# A minibinder for a cysteine-rich CPCC domain

The binder covers a patch of short strands, helix and loops where greasy and aromatic side chains lie beside charged and polar ones. This surface belongs to a cysteine-rich CPCC domain-containing protein from Bacillota, and a 91-residue minibinder meets it mainly with a four-stranded sheet.

Target sequence: MKKRRKLYLPDNNCSNLSEETEVVGNAPCPCCEFFTIPNDGDALAYICPVCFWEIDFFIQSEKETSDQNHGLSLSGARNNYIKYGAVMPELKIYCRSPKESEFPRK

Starting binder: DRVERKFREFFERILERDERTERILEEMRRALRRDIELLRRASGPINEAVEFLFDDGLYMKLRARREKSGSAYLILIVVKDGKIYNLLIKV

Here is the predicted structure of the unmutated complex.
């Protein structure tokens, strides 16, 4: 089942072509665990900017393959992130380092 | 149409106005038209995506989605300079 969920947009009326948006993650990415995912994790199709995992609400376990992530499982993506810095090596160039505010605490 | 106009306005806010951007907009417009036709022609659930990977750090993904309930969406994600932009249009 699905819940009709808004994609989290960077800003309400983003009119800039190069202006940074104030999207603040408040939930951990399932892959890299940095707090990059907005809307308390309820962010269908959002891509983590650190590891490039796309949020997939349809997988039920770490071993289940994700159609939204090229058939990669979450456990496979985690291993790849440790090894390559992204869920897939060819996606590394699109990733950024985590911000200080995105580091897990507590 | 309305959907194409929204996508063009979205890209114009994110990308610089140059010849490369015009080629990108044309490619995305073709992909968008295919997705609109897919959502109109096919019955049942749809979850199809196409990615555009550029060697200068620009990434784009266009997804056509129809859920079992019949709700249909076009979802565009653009990643540029570590920033994520997305646009969702209910169809």
């Amino acid at each position: 089942m699905k819940k009709r969920r808004k994609l989290y947009l960077p800003d309400n009326n983003c009119s800039n072509l190069s202006e940074e948006t104030e999207v603040v993650g408040n939930a951990p990415c399932p892959c890299c665990e940095f707090f990059t995912i907005p809307n308390d994790g309820d962010a269908l199709a959002y891509i983590c900017p650190v590891c490039f995992w796309e949020i997939d609400f349809f997988i039920q376990s770490e071993k289940e393959t994700s159609d939204q992530n090229h058939g990669l499982s979450l456990s496979g993506a985690r291993n790849n992130y440790i090894k390559y810095g992204a869920v897939m090596p060819e996606l590394k160039i699109y990733c950024r380092s985590p911000k200080e505010s995105e580091f897990p605490r507590k | 149409d309305r959907v194409e106009r929204k996508f063009r306005e979205f890209f114009e806010r994110i990308l610089e106005r140059d010849e490369r951007t015009e080629r990108i907009l044309e490619e995305m417009r073709r992909a968008l038209r295919r997705d609109i036709e897919l959502l109109r022609r096919a019955s049942g659930p749809i979850n199809e995506a196409v990615e555009f990977l550029f060697d200068d750090g620009l990434y784009m993904k266009l997804r056509a989605r129809r859920e079992k309930s019949g709700s249909a969406y076009l979802i565009l994600i653009v990643v540029k300079d570590g920033k994520i932009y997305n646009l969702l249009i209910k169809v």

All structures and binding changes here come from computer prediction, with no laboratory measurement. Each candidate is compared with the reference, the best design so far, which is initially the starting binder.

## The face of the sheet and its surroundings

What follows from the binder replacements Gly57Phe and Tyr59Leu? The pair is predicted to be very harmful, leaving no reliable bound arrangement. In the reference, Tyr59 on the second strand nestles against the target's Ile47, Phe52, Leu91 and Tyr94, while Gly57 only grazes target Ile93 and Tyr94. Leucine may fill the patch poorly, or phenylalanine may crowd its rim; the two effects cannot be separated.

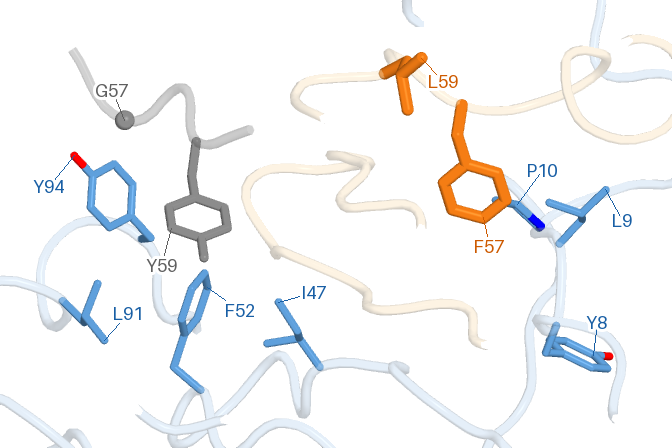
Tyr59Leu and Gly57Phe near target Ile47, Phe52, Leu91 and Tyr94, with old side chains gray, new ones orange and target residues blue. Throughout, dashed lines are the polar contacts of just the one model drawn; the description keeps to bonds found in a majority of the models.

How does the binder fare with Arg13Asn and Tyr59Gln? Affinity is expected to fall sharply, and again the model cannot place the binder with confidence. Arg13, in the first helix, merely brushes target Ser18, whereas glutamine at 59 removes a broad ring from hydrophobic surroundings. Both candidates lacking Tyr59 fare badly, suggesting that the ring matters, though neither changes it alone.

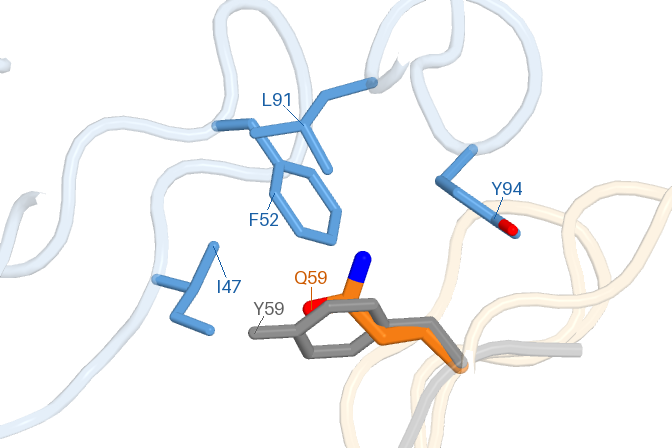
Tyr59Gln beside target Ile47, Phe52, Leu91 and Tyr94.

What about Glu12Pro with Ile75Lys? These are predicted to be harmless, with no gain, so the reference stands. Helix position 12 has no lasting target contact either way. On the third strand, Ile75 skims target Ala45, while lysine hydrogen-bonds to the backbone of target Leu44. The binder shifts and picks up contacts with target Leu44, Phe58 and Gln68, so extra contacts need not bring a predicted benefit.

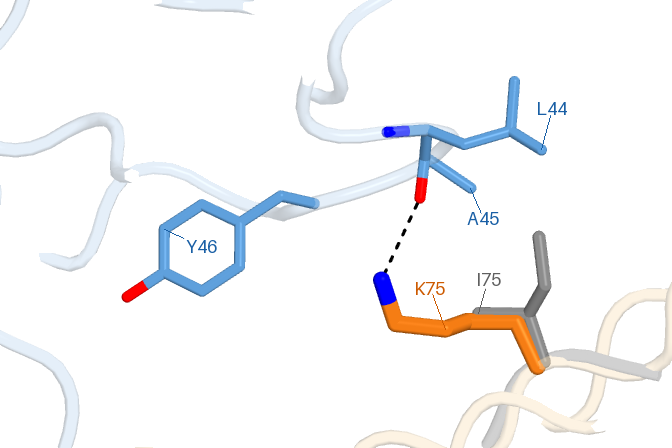
Ile75Lys near target Leu44, Ala45 and Tyr46.

Do Glu12Asp and Asn86Gln make a difference? Expected affinity stays about the same, and neither is kept. Position 12 remains clear of the target. On the fourth strand, Asn86 has no stable contact, and in a shifted pose the longer glutamine only brushes target Leu9, Leu17, Leu44, Ala45 and Tyr46, probably too lightly to matter.

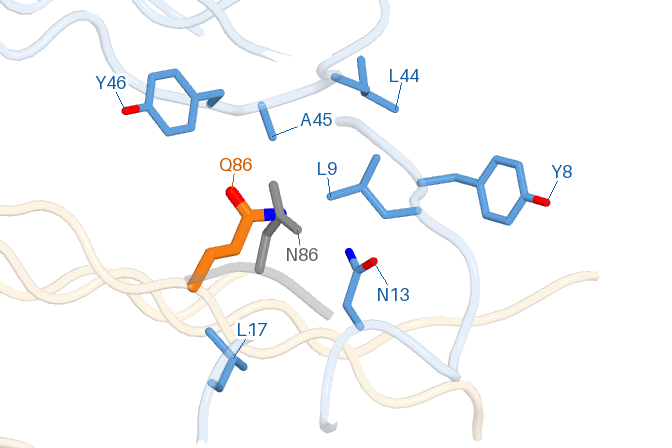
Asn86Gln near target Leu9, Leu17, Leu44, Ala45 and Tyr46.

What happens with Glu51Leu and Ser71Asn? A large loss of affinity is expected, with no dependable model of the complex. Glu51, on the binder's first strand, hydrogen-bonds to target His70, which a leucine side chain cannot do. Ser71 has no regular partner on the target, so the lost bond is the likelier cause, although the pairing leaves that open.

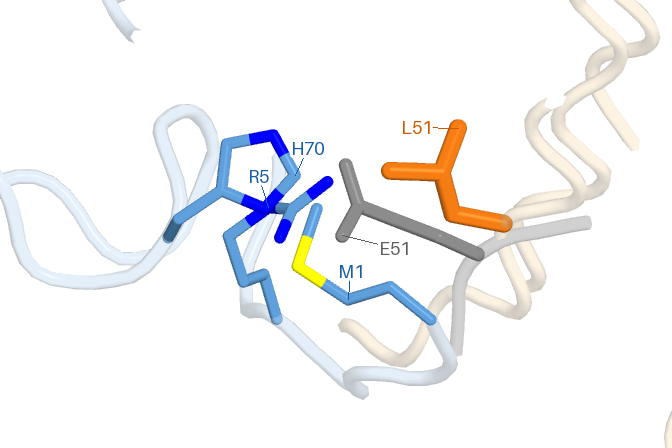
Glu51Leu with target Met1, Arg5 and His70.

How does Ile77Asn fare alone? It is predicted to be helpful, and this candidate becomes the reference. Ile77, on the third strand, rests against target Ala45 and Ile47. Asparagine keeps the Ile47 contact and adds a hydrogen bond to the Ala45 backbone, plausibly satisfying a polar group that isoleucine can only cover. As the binder shifts, its Arg65 bonds to target Gln68, its Glu67 meets target Phe58 and its Asn86 meets target Tyr46.

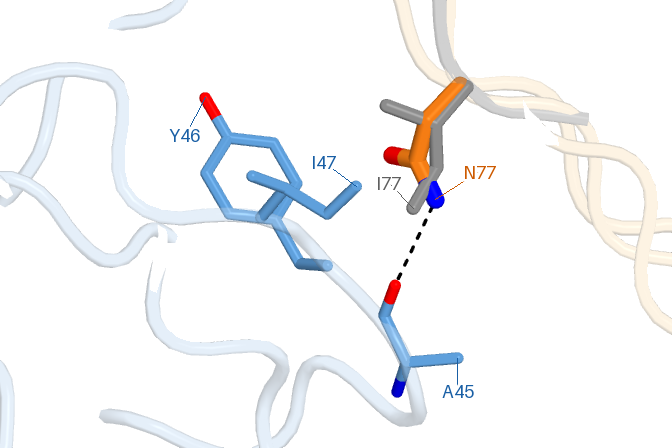
Ile77Asn against target Ala45, Tyr46 and Ile47.

## The first strand and nearby loops

What does Pro45Val do to the reference, which now carries Asn77? It is expected to reduce affinity and is dropped. Neither residue at this binder loop position holds a contact with the target, yet the binder docks differently. Proline may help shape the loop, but the contacts offer no explanation.

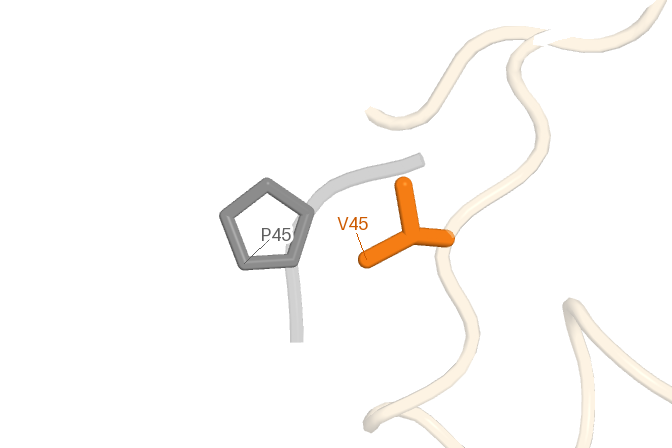
Pro45Val, with no target residue close enough to be drawn.

What is the effect of Leu53Val? This replacement is predicted to be severely harmful, and no trustworthy pose emerges. Leu53, on the first strand, lies against target Tyr94. Valine is shorter and branches next to the backbone, so it may fit this spot differently, but without a reliable structure the cause is uncertain.

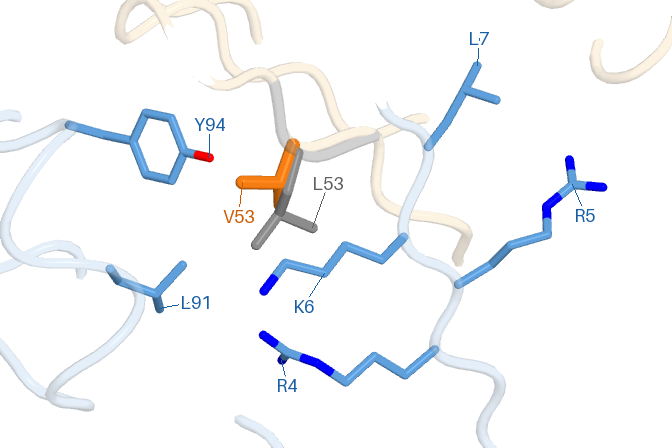
Leu53Val near target Leu91, Tyr94 and the stretch from Arg4 to Leu7.

Where do Glu51Asn and Phe54Asp lead? Together they are expected to reduce affinity greatly, leaving the binder's placement unresolved. In the reference, Glu51 bonds to target His70 and the backbone of Phe54 bonds to target Tyr94. Asparagine is shorter than glutamate and uncharged, while aspartate retains the backbone groups but may favor the strand shape less. Either could be responsible.

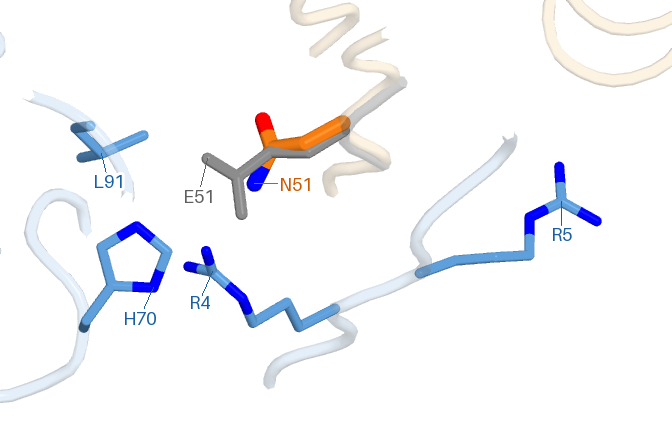
Glu51Asn with target Arg4, Arg5, His70 and Leu91.

And Glu51Ser with Asp81Lys? The combination is predicted to be strongly harmful. Serine only grazes target His70, apparently too short to preserve glutamate's hydrogen bond, and binder loop position 81 stays out of contact. The pose shifts, parting binder Leu53 from target Tyr94 and binder Ile84 from target Tyr46.

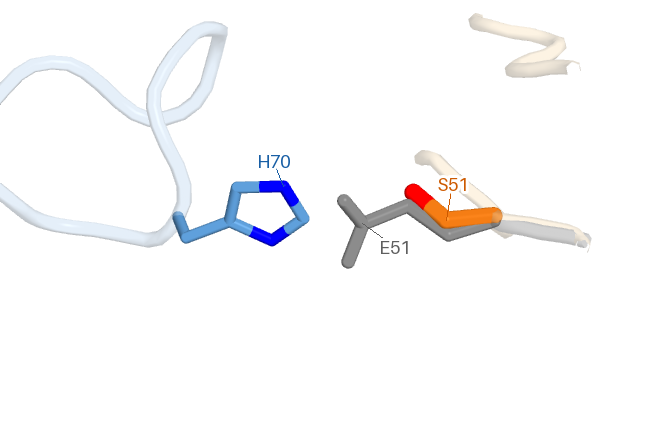
Glu51Ser beside target His70.

What comes of the binder replacements Val50Ser and Phe52His? Expected affinity drops steeply, although neither first-strand position has a persistent target contact before or after. The binder moves, and its Arg65, Glu67 and Ile84 lose their respective contacts with target Gln68, Phe58 and Ile47. Perhaps the original hydrophobic side chains support the binder's own fold, and with it the interface.

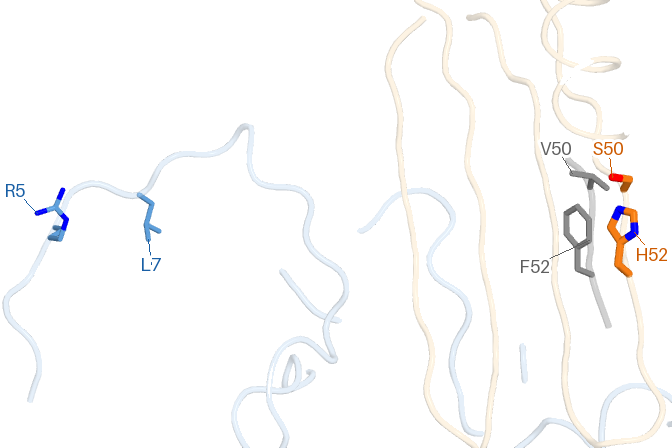
Phe52His and Val50Ser near target Arg5 and Leu7.

What does Glu51Ala do by itself? It is predicted to be highly harmful. The hydrogen bond to target His70 disappears, alanine finds no substitute and the pose shifts. This candidate isolates position 51 and agrees with those carrying leucine, asparagine or serine there: glutamate's reach and its ability to accept a hydrogen bond both appear important.

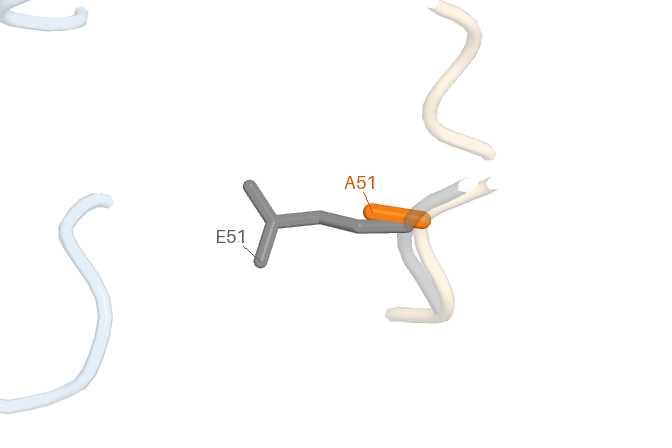
Glu51Ala, with no target residue near enough to be shown.

## Across the sheet from edge to edge

How do Lys83Glu and Asn86Gln, both on the fourth strand, affect the binder? They are expected to enhance affinity greatly, and both join Asn77 in the new reference. Lys83 only skims target Glu22, whereas glutamate forms salt bridges with target Arg96 and Lys99. Gln86 trades asparagine's contact with target Tyr46 for a hydrogen bond to the target's Leu44 backbone.

The binder also shifts: its Asn47 bonds to target Gln68 and its Ile75 settles against target Leu44, while its Glu67 leaves target Phe58. Matching two positive charges is a plausible source of the gain, especially as Asn86Gln brought no benefit alongside Glu12Asp. That earlier candidate lacked Asn77, however, so the credit stays with the pair.

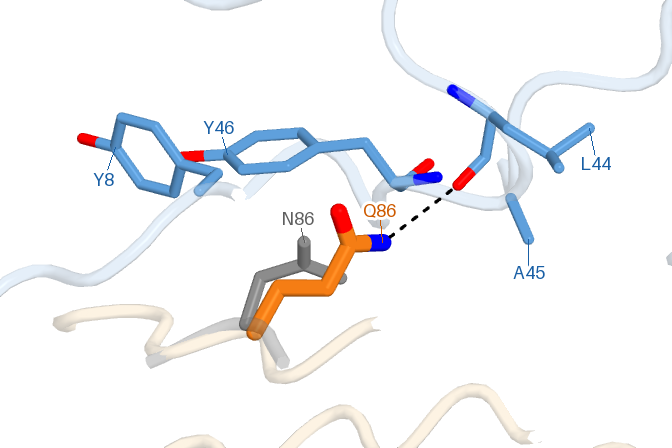
Asn86Gln near target Tyr8, Leu44, Ala45 and Tyr46.

What do Asp55Gly and Leu58Val bring to this reference? They are predicted to be harmful and are not kept. Binder loop position 55 makes no sustained target contact, and position 58 on the second strand brushes target Tyr94 with either side chain. The pose shifts, bringing binder Phe10 against target Tyr8. These contacts do not account for the loss, though glycine might loosen the turn.

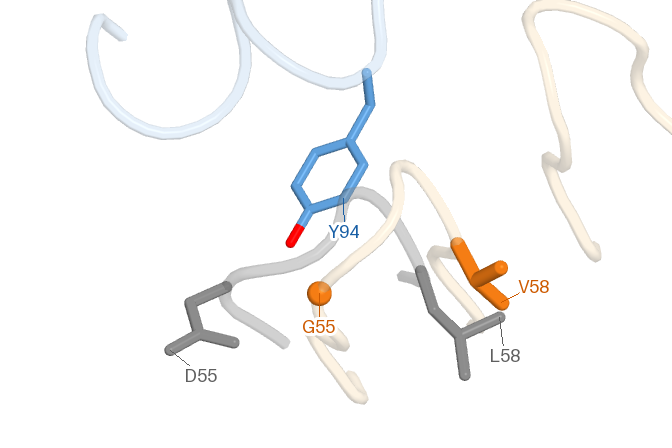
Leu58Val and Asp55Gly near target Tyr94.

What happens when the binder takes Asn77Asp? Affinity is expected to decline, so asparagine stays. Aspartate still touches target Ile47, but in the shifted pose it loses the hydrogen bond to the Ala45 backbone and puts a negative charge close to target Glu54. The two side chains are nearly the same shape, so the likely problems are repulsion and the loss of the amide's hydrogen-bond donor.

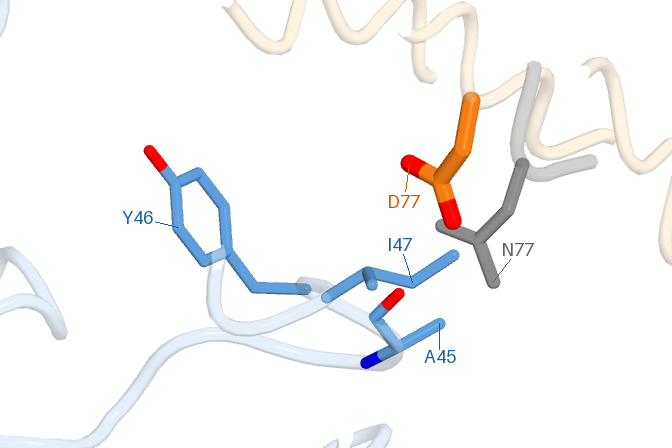
Asn77Asp against target Ala45, Tyr46 and Ile47.

How do Arg2Tyr and Leu53Pro turn out? The pair is predicted to be harmless but no improvement, and is not adopted. In the first helix, Tyr2 reaches target Lys3, where arginine had no lasting contact. Pro53 retains only a glancing contact with target Tyr94, and the shifted binder's Tyr59 slips off target Ile47 and Leu91.

Given the valine result, this tolerance is surprising. Tyr2 may compensate, or the improved reference may be more forgiving. In either case, close contact between position 53 and target Tyr94 is not always required.

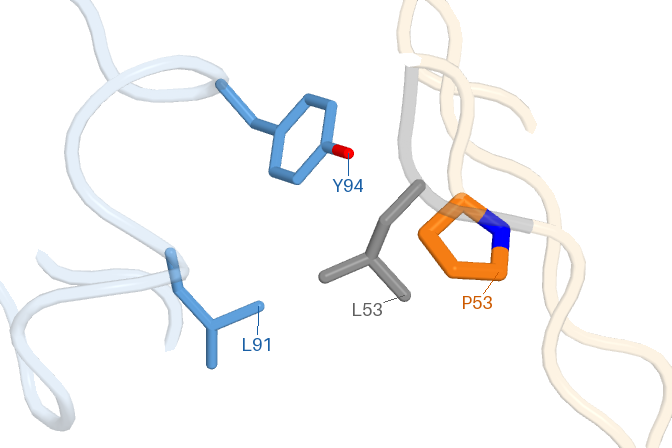
Leu53Pro beside target Leu91 and Tyr94.

## The whole interface

The best design carries Ile77Asn, Lys83Glu and Asn86Gln. Its interface is modelled with confidence, and its predicted binding is far better than that of the starting binder.

Final binder: DRVERKFREFFERILERDERTERILEEMRRALRRDIELLRRASGPINEAVEFLFDDGLYMKLRARREKSGSAYLILNVVKDGEIYQLLIKV

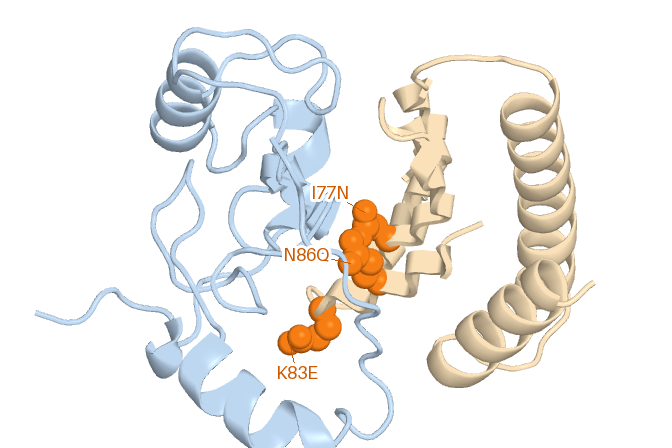
The final complex, with the target pale blue, the binder pale orange and the side chains that differ from the start as orange spheres.

The predictions favor a hydrophobic center surrounded by well-matched polar groups. In the center, the binder's aromatic Tyr59 covers target Ile47, Phe52, Leu91 and Tyr94, flanked by the nonpolar Leu53, Val79 and Ile84. The clearest single-position preferences are a long, acidic Glu51 for target His70 and a neutral amide, Asn77, for the target's Ala45 backbone. Binder Glu83, facing target Arg96 and Lys99, and Gln86, reaching the target's Leu44 backbone, are favored as a pair. Binder Lys61 and Arg63 form salt bridges with target Glu54, and the backbones of Phe54 and Gly82 bond to target Tyr94 and Arg96, though these contacts are not tested individually.

The predictions argue against shortening Glu51, putting a negative charge at 77 or placing valine at 53, and they suggest keeping the ring at 59. They also favor caution with binder Pro45 and the Val50 and Phe52 pair, where replacements are predicted to be harmful even without direct contact with the target.